# Tuning a minibinder against a Pantoea fimbrial protein

The target is a type 1 fimbrial protein from Pantoea, or possibly one domain of it. The site of interest spans several strands and an adjoining stretch of loops and short helices.

Target sequence: MPALKFTASLLALSLFSTAVLADEAHVCRSASLPQSSSAATLSDNTQFTCSSDISGTVPVLSKAGWKVTHVLEQSDMSALSSMKSGKMPPNPEDLTKTYWMIIIQK

The binder is a 71-residue minibinder with two helices, and at the outset it has no reliably predicted position on the target.

Starting binder: MRRRVLRYLREALRRQREIRRAVRRAVQEVYRFRRRGKDGESLDEFIRFAQKLERRFDAQERELERALRRS

Backbone model:
Amino acid sequence: MPALKFTASLLALSLFSTAVLADEAHVCRSASLPQSSSAATLSDNTQFTCSSDISGTVPVLSKAGWKVTHVLEQSDMSALSSMKSGKMPPNPEDLTKTYWMIIIQK
Amino acid sequence: MRRRVLRYLREALRRQREIRRAVRRAVQEVYRFRRRGKDGESLDEFIRFAQKLERRFDAQERELERALRRS
């Protein structure tokens, strides 16, 4: 423990610097599309919306300095919420809708 | 990882689990009506669809859990 104080101090400084300069992070989503759509496949053309000021494709976001830390396919819960009343939605293909969620960090 | 992202992921996981329960309740309601007419064929299609949803939910929940563990 005593000899580790110097390294712990350096780690604490590094952690404090990271916390003070804490990376900006956003959750971004693509359009919700049914599985039958060819546009539902994740690609470099997939458009993401992260905030009112931040949007684009992965290459565009990367060029702006964003790092993509996670990629998740998610179900569109708005279509699924209709099943809470015990009714099938009028268009069952709405139940197949998914979107891509990415987490970006700078 | 940012705390806002972690909160979003935890809430997303909670919502997905709640929707899974709602889907199961909706399936049970459909079974109550299955005794009407030609329900065997459409019921089989609904069951297969519900099983696909459950598998997708399982995969998505595992991804959310992995993302939370990285924190």

All structures and outcomes here come from a structure prediction model, and none has been checked by experiment. Each trial mutates the current lead, meaning the best design so far, and is compared with it.

## Trial 1: What does A26F/L53E do?

The binder's A26, in helix 1, gains an aromatic ring, while L53, in helix 2, becomes acidic. With the starting design unplaced, neither has known contacts.

Result: The variant is a poorer predicted binder. It also lacks a dependable pose, so contacts cannot explain the difference.

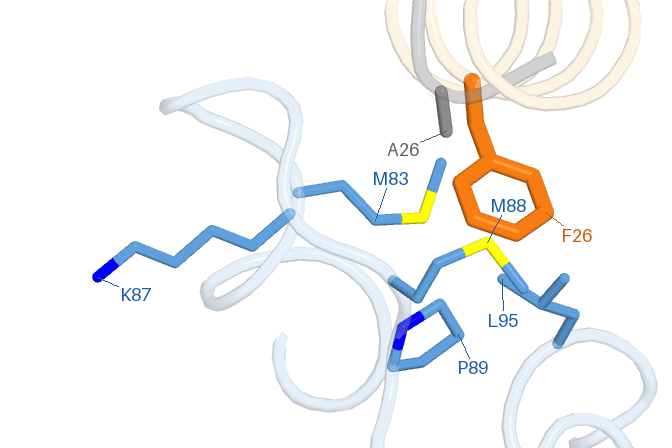
A26F near target M83, P89 and L95, with the old binder overlaid on the new pose; close-ups show the old side chain in gray, the new in orange and target residues in blue. Here and below, any dashes link polar atoms that lie close in one sampled model; the text goes by what most predictions agree on, which may be fewer bonds.

## Trial 2: What happens when L9 is shortened?

L9A trims a leucine in the binder's helix 1 to a methyl group. The leucine has no established partner on the target.

Result: Predicted affinity is about the same. The placement remains uncertain, and the starting design stays the current lead.

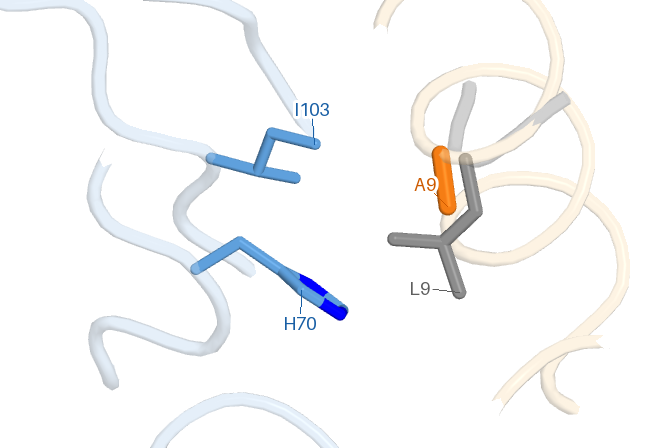
L9A near target H70 and I103, with the old binder overlaid on the new pose.

## Trial 3: How does a charge at position 16 fare?

Q16E swaps an amide in helix 1, as yet without assignable contacts, for a similarly shaped acid.

Result: The mutation is computed to be unfavorable. Neither version docks convincingly, which leaves the cause open.

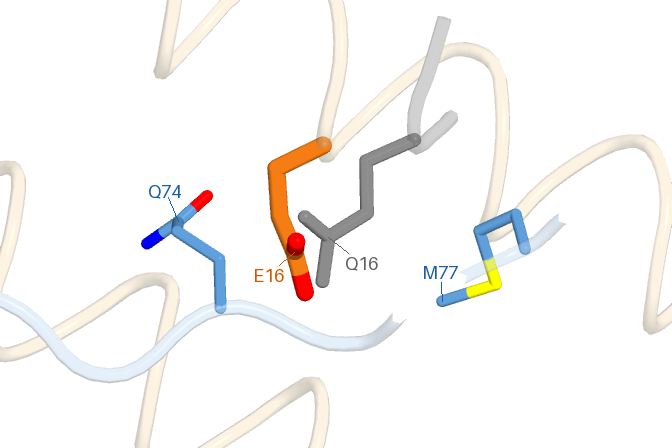
Q16E beside target Q74 and M77.

## Trial 4: What follows from F46Y/R56A?

Both mutations fall in the binder's helix 2, where contacts are still unknown. One adds a hydroxyl to a ring, and the other removes a long, positive side chain.

Result: The pair is predicted to diminish binding. No reliable complex emerges, and the two effects cannot be separated.

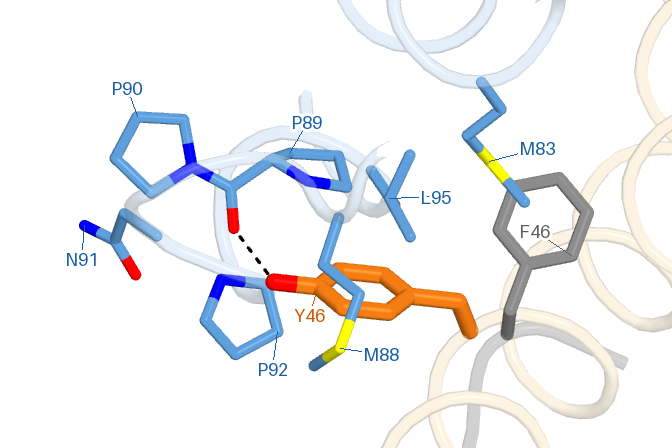
F46Y near target M88, P89, P90 and P92, with the old binder overlaid on the new pose.

## Trial 5: What does an amide do at position 19?

I19Q replaces a branched hydrocarbon in helix 1 with polar glutamine. The isoleucine has no defined contacts.

Result: Predicted affinity is far higher, and this becomes the current lead. The binder now takes up a well-defined position, with Q19 resting against target M77 and hydrogen-bonding to the backbone of S75 and M77. Exposed backbone offers polar groups that isoleucine's side chain cannot satisfy, so this spot probably suits a polar residue.

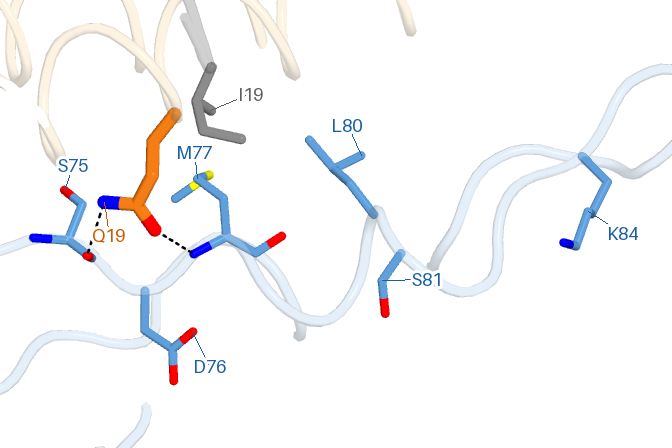
I19Q among target S75, D76, M77 and L80.

## Trial 6: How does isoleucine compare with F46?

F46I keeps this helix 2 position hydrophobic but removes its ring. In the current lead, the phenylalanine lies against target P89, P90 and L95.

Result: The variant is a much poorer predicted binder and loses its defined pose. Aromatic faces stack well on proline rings, and a shorter, branched side chain probably cannot cover the same surface.

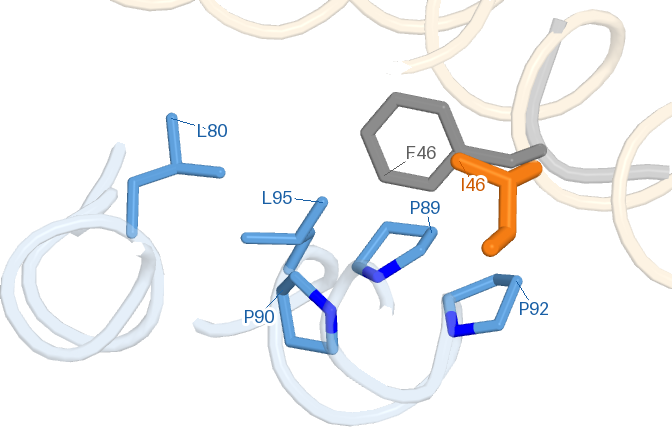
F46I near target P89, P90 and L95, with the variant overlaid on the earlier design's pose.

## Trial 7: What comes of Y8I/E29F?

Both positions are in the binder's helix 1. Y8 covers target A25, H26, V27 and I103 and hydrogen-bonds to the A25 backbone. E29 leans on target M83.

Result: The combination is computed to be strongly unfavorable, and the binder can no longer be placed reliably. Isoleucine has neither tyrosine's breadth nor its hydroxyl, a plausible cost along these strands, but the new ring at position 29 could also be responsible.

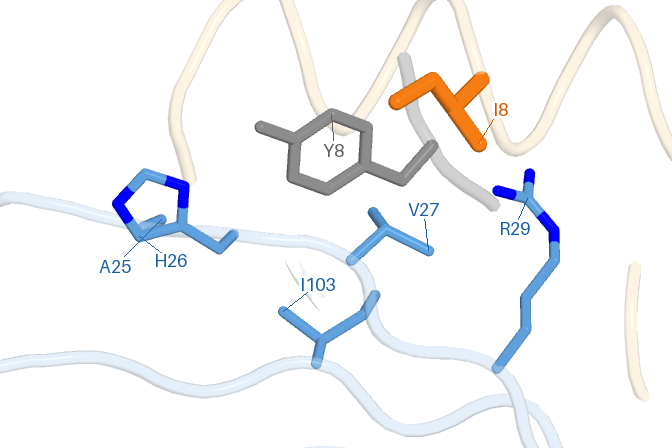
Y8I beside target A25, H26, V27 and I103.

## Trial 8: What is the effect of Q19D/L43F?

The binder's Q19, which bonds to the backbone of target S75 and M77, becomes a shorter acid. L43, which sits in helix 2 against target M88 and P89, becomes aromatic.

Result: Predicted affinity is essentially unchanged, and the current lead stays. D19 touches M77 without the hydrogen bonds, and F43 keeps only M88. Binder R4 gains target A25, while V23 leaves M77. Unless the changes offset each other, polarity at position 19 may matter more than those particular bonds.

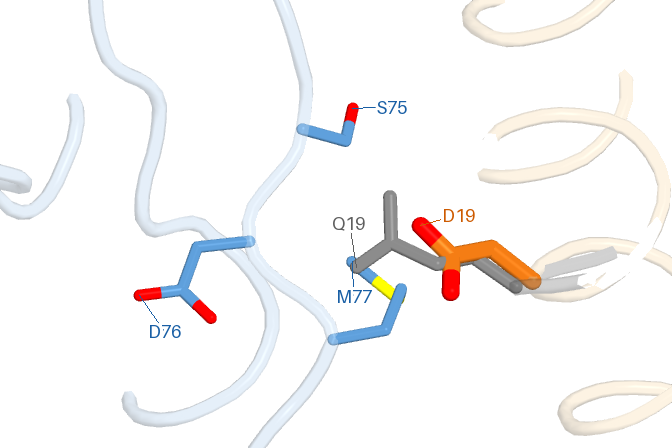
Q19D beside target S75, D76 and M77.

## Trial 9: What does methionine do at position 64?

L64M puts a more flexible hydrophobic side chain late in helix 2, where the leucine meets target L72.

Result: The mutation is computed to be roughly neutral and is not kept. M64 still meets L72, and binder Q60 picks up contact with target E73. Either side chain seems able to supply the nonpolar surface needed here.

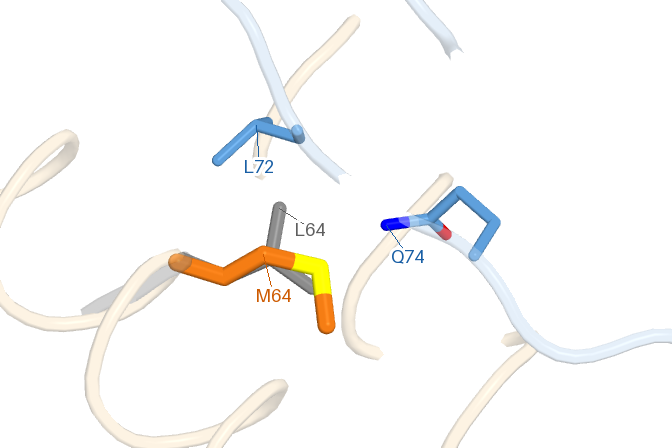
L64M beside target L72 and Q74.

## Trial 10: How does A26F behave in the current lead?

A26F returns, this time alone and alongside the retained Q19. The binder's small alanine nestles against target L80 and M83.

Result: The mutation is predicted to diminish binding. F26 keeps those partners and adds P89, P90 and L95, while helix 2 gains contacts with target T98 and E73. However, binder Y8 loses its hold on target A25 and H26, including its backbone hydrogen bond. The ring may act as a wedge, shifting the helix so that a local gain costs contacts farther along.

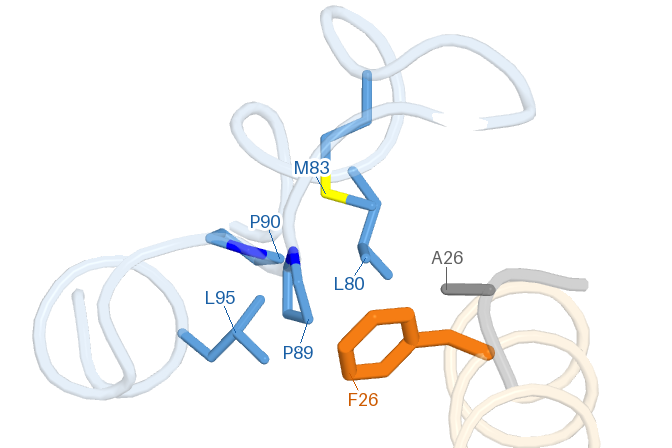
A26F among target L80, M83, P89, P90 and L95.

## Trial 11: What does A67N change?

Near the end of helix 2, the binder's A67 only grazes target H70. Asparagine is longer and polar.

Result: The variant is a comparable predicted binder, so the current lead stands. N67 makes fuller contact with H70, but extra contact at this edge of the interface apparently adds little.

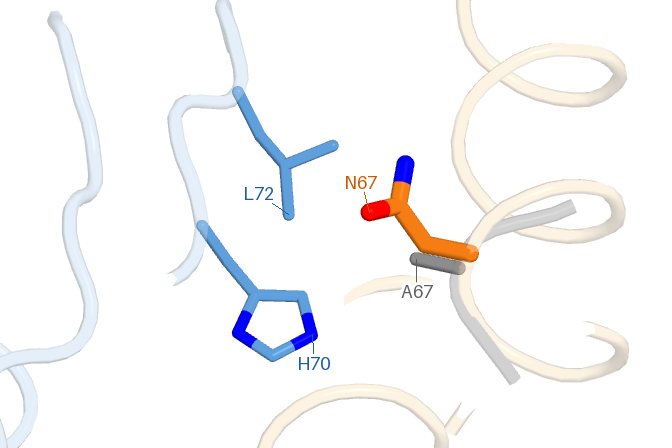
A67N beside target H70 and L72.

## Trial 12: How does E63D/S71A play out?

E63D shortens a helix 2 acid that just brushes target L72. S71A removes the hydroxyl from the binder's last residue, which hydrogen-bonds to target H70.

Result: Predicted affinity is lower. D63 still only brushes L72, and A71 has no lasting contact. New contacts from binder M1, R4 and Q60 do not compensate. The lost hydrogen bond is one candidate cause, and aspartate's weaker helix-forming tendency is another.

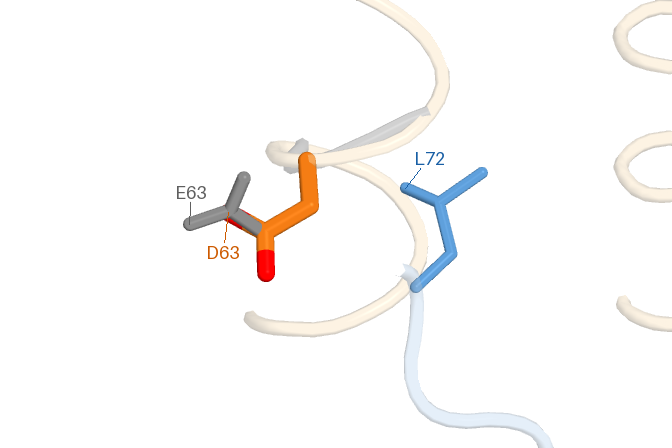
E63D beside target L72.

## Trial 13: What happens with E29R/F49H?

E29R reverses the charge of the binder residue lying on target M83. F49H puts a smaller, polar ring in helix 2, where phenylalanine spans target P92, L95 and T96.

Result: The pair is predicted to diminish binding sharply. R29 keeps M83 and bonds to its backbone, but H49 retains only T96. Binder R56 and Q60 gain polar links to target E73, while M1, A12 and Q19 lose interactions. Reduced hydrophobic coverage at position 49 is a reasonable suspect, though the charge reversal may contribute.

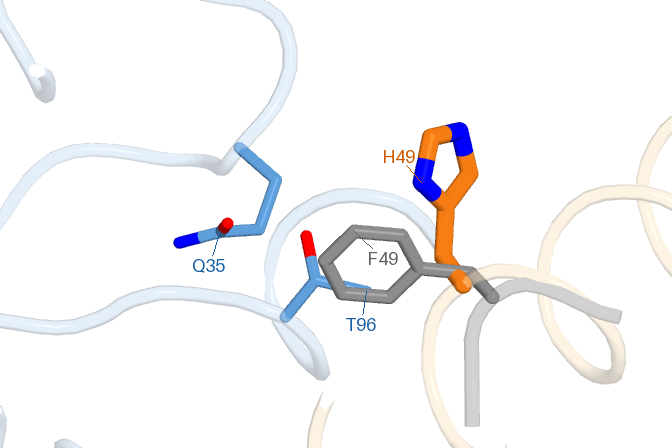
F49H near target Q35 and T96, with the old binder overlaid on the new pose.

## Trial 14: How does asparagine compare with L43?

L43N exchanges the binder leucine that rests on target M88 and P89 for a polar residue of similar size.

Result: This is a far poorer predicted binder. N43 hardly reaches either partner, and binder M1 loses target E24. Since phenylalanine is tolerated here in trial 8, alongside Q19D, the position probably needs hydrophobic bulk more than leucine's exact shape.

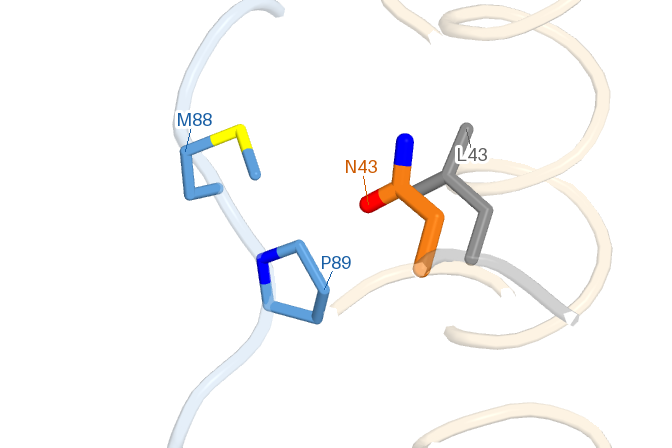
L43N beside target M88 and P89.

## Trial 15: What does A22H/S42R do?

Two small binder residues become larger. A22, in helix 1, is only in glancing contact with target L80, as is S42, in helix 2, with target M88.

Result: The pair is predicted to boost binding and becomes the current lead. H22 settles against M77 and S81, while R42 lies along M88 and hydrogen-bonds to the P89 backbone. Binder E29 gains hydrogen bonds to target S85 and the G86 backbone, and binder R15 moves away from the like-charged target R29 and packs against Y99. Q19 gives up its bond to S75, and L43 its contact with P89.

The longer side chains probably bridge gaps that the small ones leave open, although neither can be credited alone.

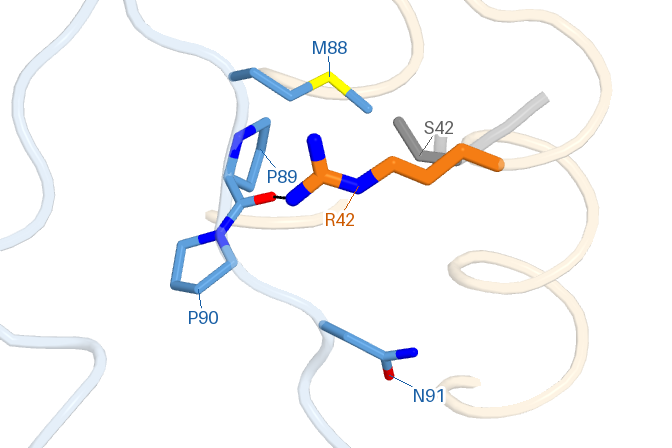
S42R beside target M88, P89, P90 and N91.

## Trial 16: What follows from R15E/V30Y?

In helix 1, the binder's R15 rests on target Y99 and hydrogen-bonds to it and to the S75 backbone. V30 touches target P89. The mutations reverse the charge of the first and enlarge the second.

Result: The combination is computed to be unfavorable. E15 forms a salt bridge with target R29 and still bonds to Y99, but loses the packing and the S75 bond. Y30 contacts M83 in place of P89. Binder A12 and F46 gain interactions, while A26, E29 and F33 lose some with the target's M83–K87 stretch. Glutamate cannot donate a hydrogen bond to backbone oxygen, and tyrosine may crowd the loop, so either could outweigh the salt bridge.

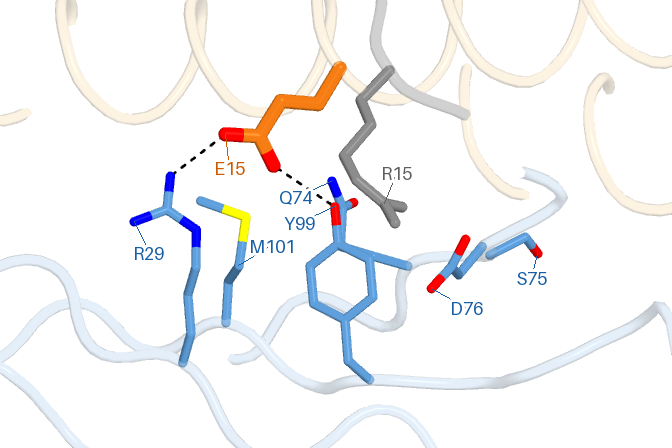
R15E among target R29, S75, Y99 and M101.

## Trial 17: How does threonine compare with Q60?

Q60T places a shorter, branched polar residue in helix 2. The glutamine lies against target E73 and Q74 and hydrogen-bonds to E73 and S75.

Result: Predicted affinity is much lower, and the current lead stays. T60 only skims E73 and Q74, with both hydrogen bonds gone. Binder R15 also loses target Y99, and M1 loses Q105. Polarity alone seems insufficient here, probably because the side chain must be long enough to reach the strand.

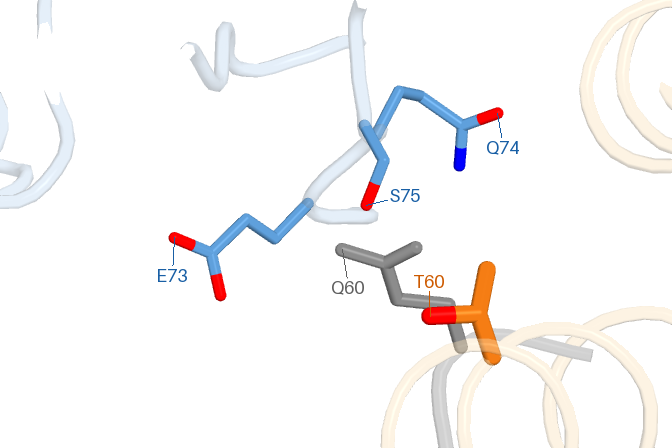
Q60T beside target E73, Q74 and S75.

## The best design

The best design carries I19Q/A22H/S42R. It is a far better predicted binder than the start, with a confidently modelled interface.

Final binder: MRRRVLRYLREALRRQREQRRHVRRAVQEVYRFRRRGKDGERLDEFIRFAQKLERRFDAQERELERALRRS

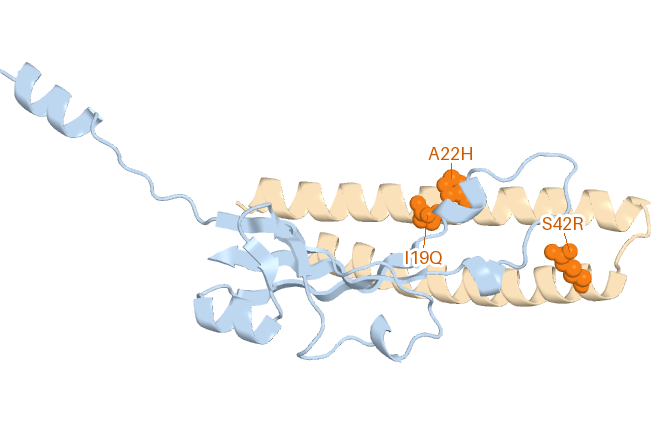
The whole final complex, with the target in pale blue, the binder in pale orange and side chains that differ from the start as orange spheres.

## What this target wants

Along the target's M88–P92 stretch, the predictions favor hydrophobic coverage: an aromatic ring at binder position 46 and a large nonpolar side chain at 43. Binder F33 and F49 extend this modelled patch, and Y8 covers the strands around target A25 and I103, though none of these three is tested alone.

Along target E73–M77, the predictions favor polar side chains, with glutamine at binder position 19 giving the largest gain and a long hydrogen-bonding residue preferred at 60. Binder H22 and R42 are favored as a pair, and R15 and E29 add modelled hydrogen bonds. Positions 64 and 67 appear more forgiving.

The predictions argue against isoleucine at 19 or 46, asparagine at 43, threonine at 60 and a bulky ring at 26, where alanine fits. They also suggest judging each mutation across the whole interface, since a new contact or salt bridge can come with losses elsewhere.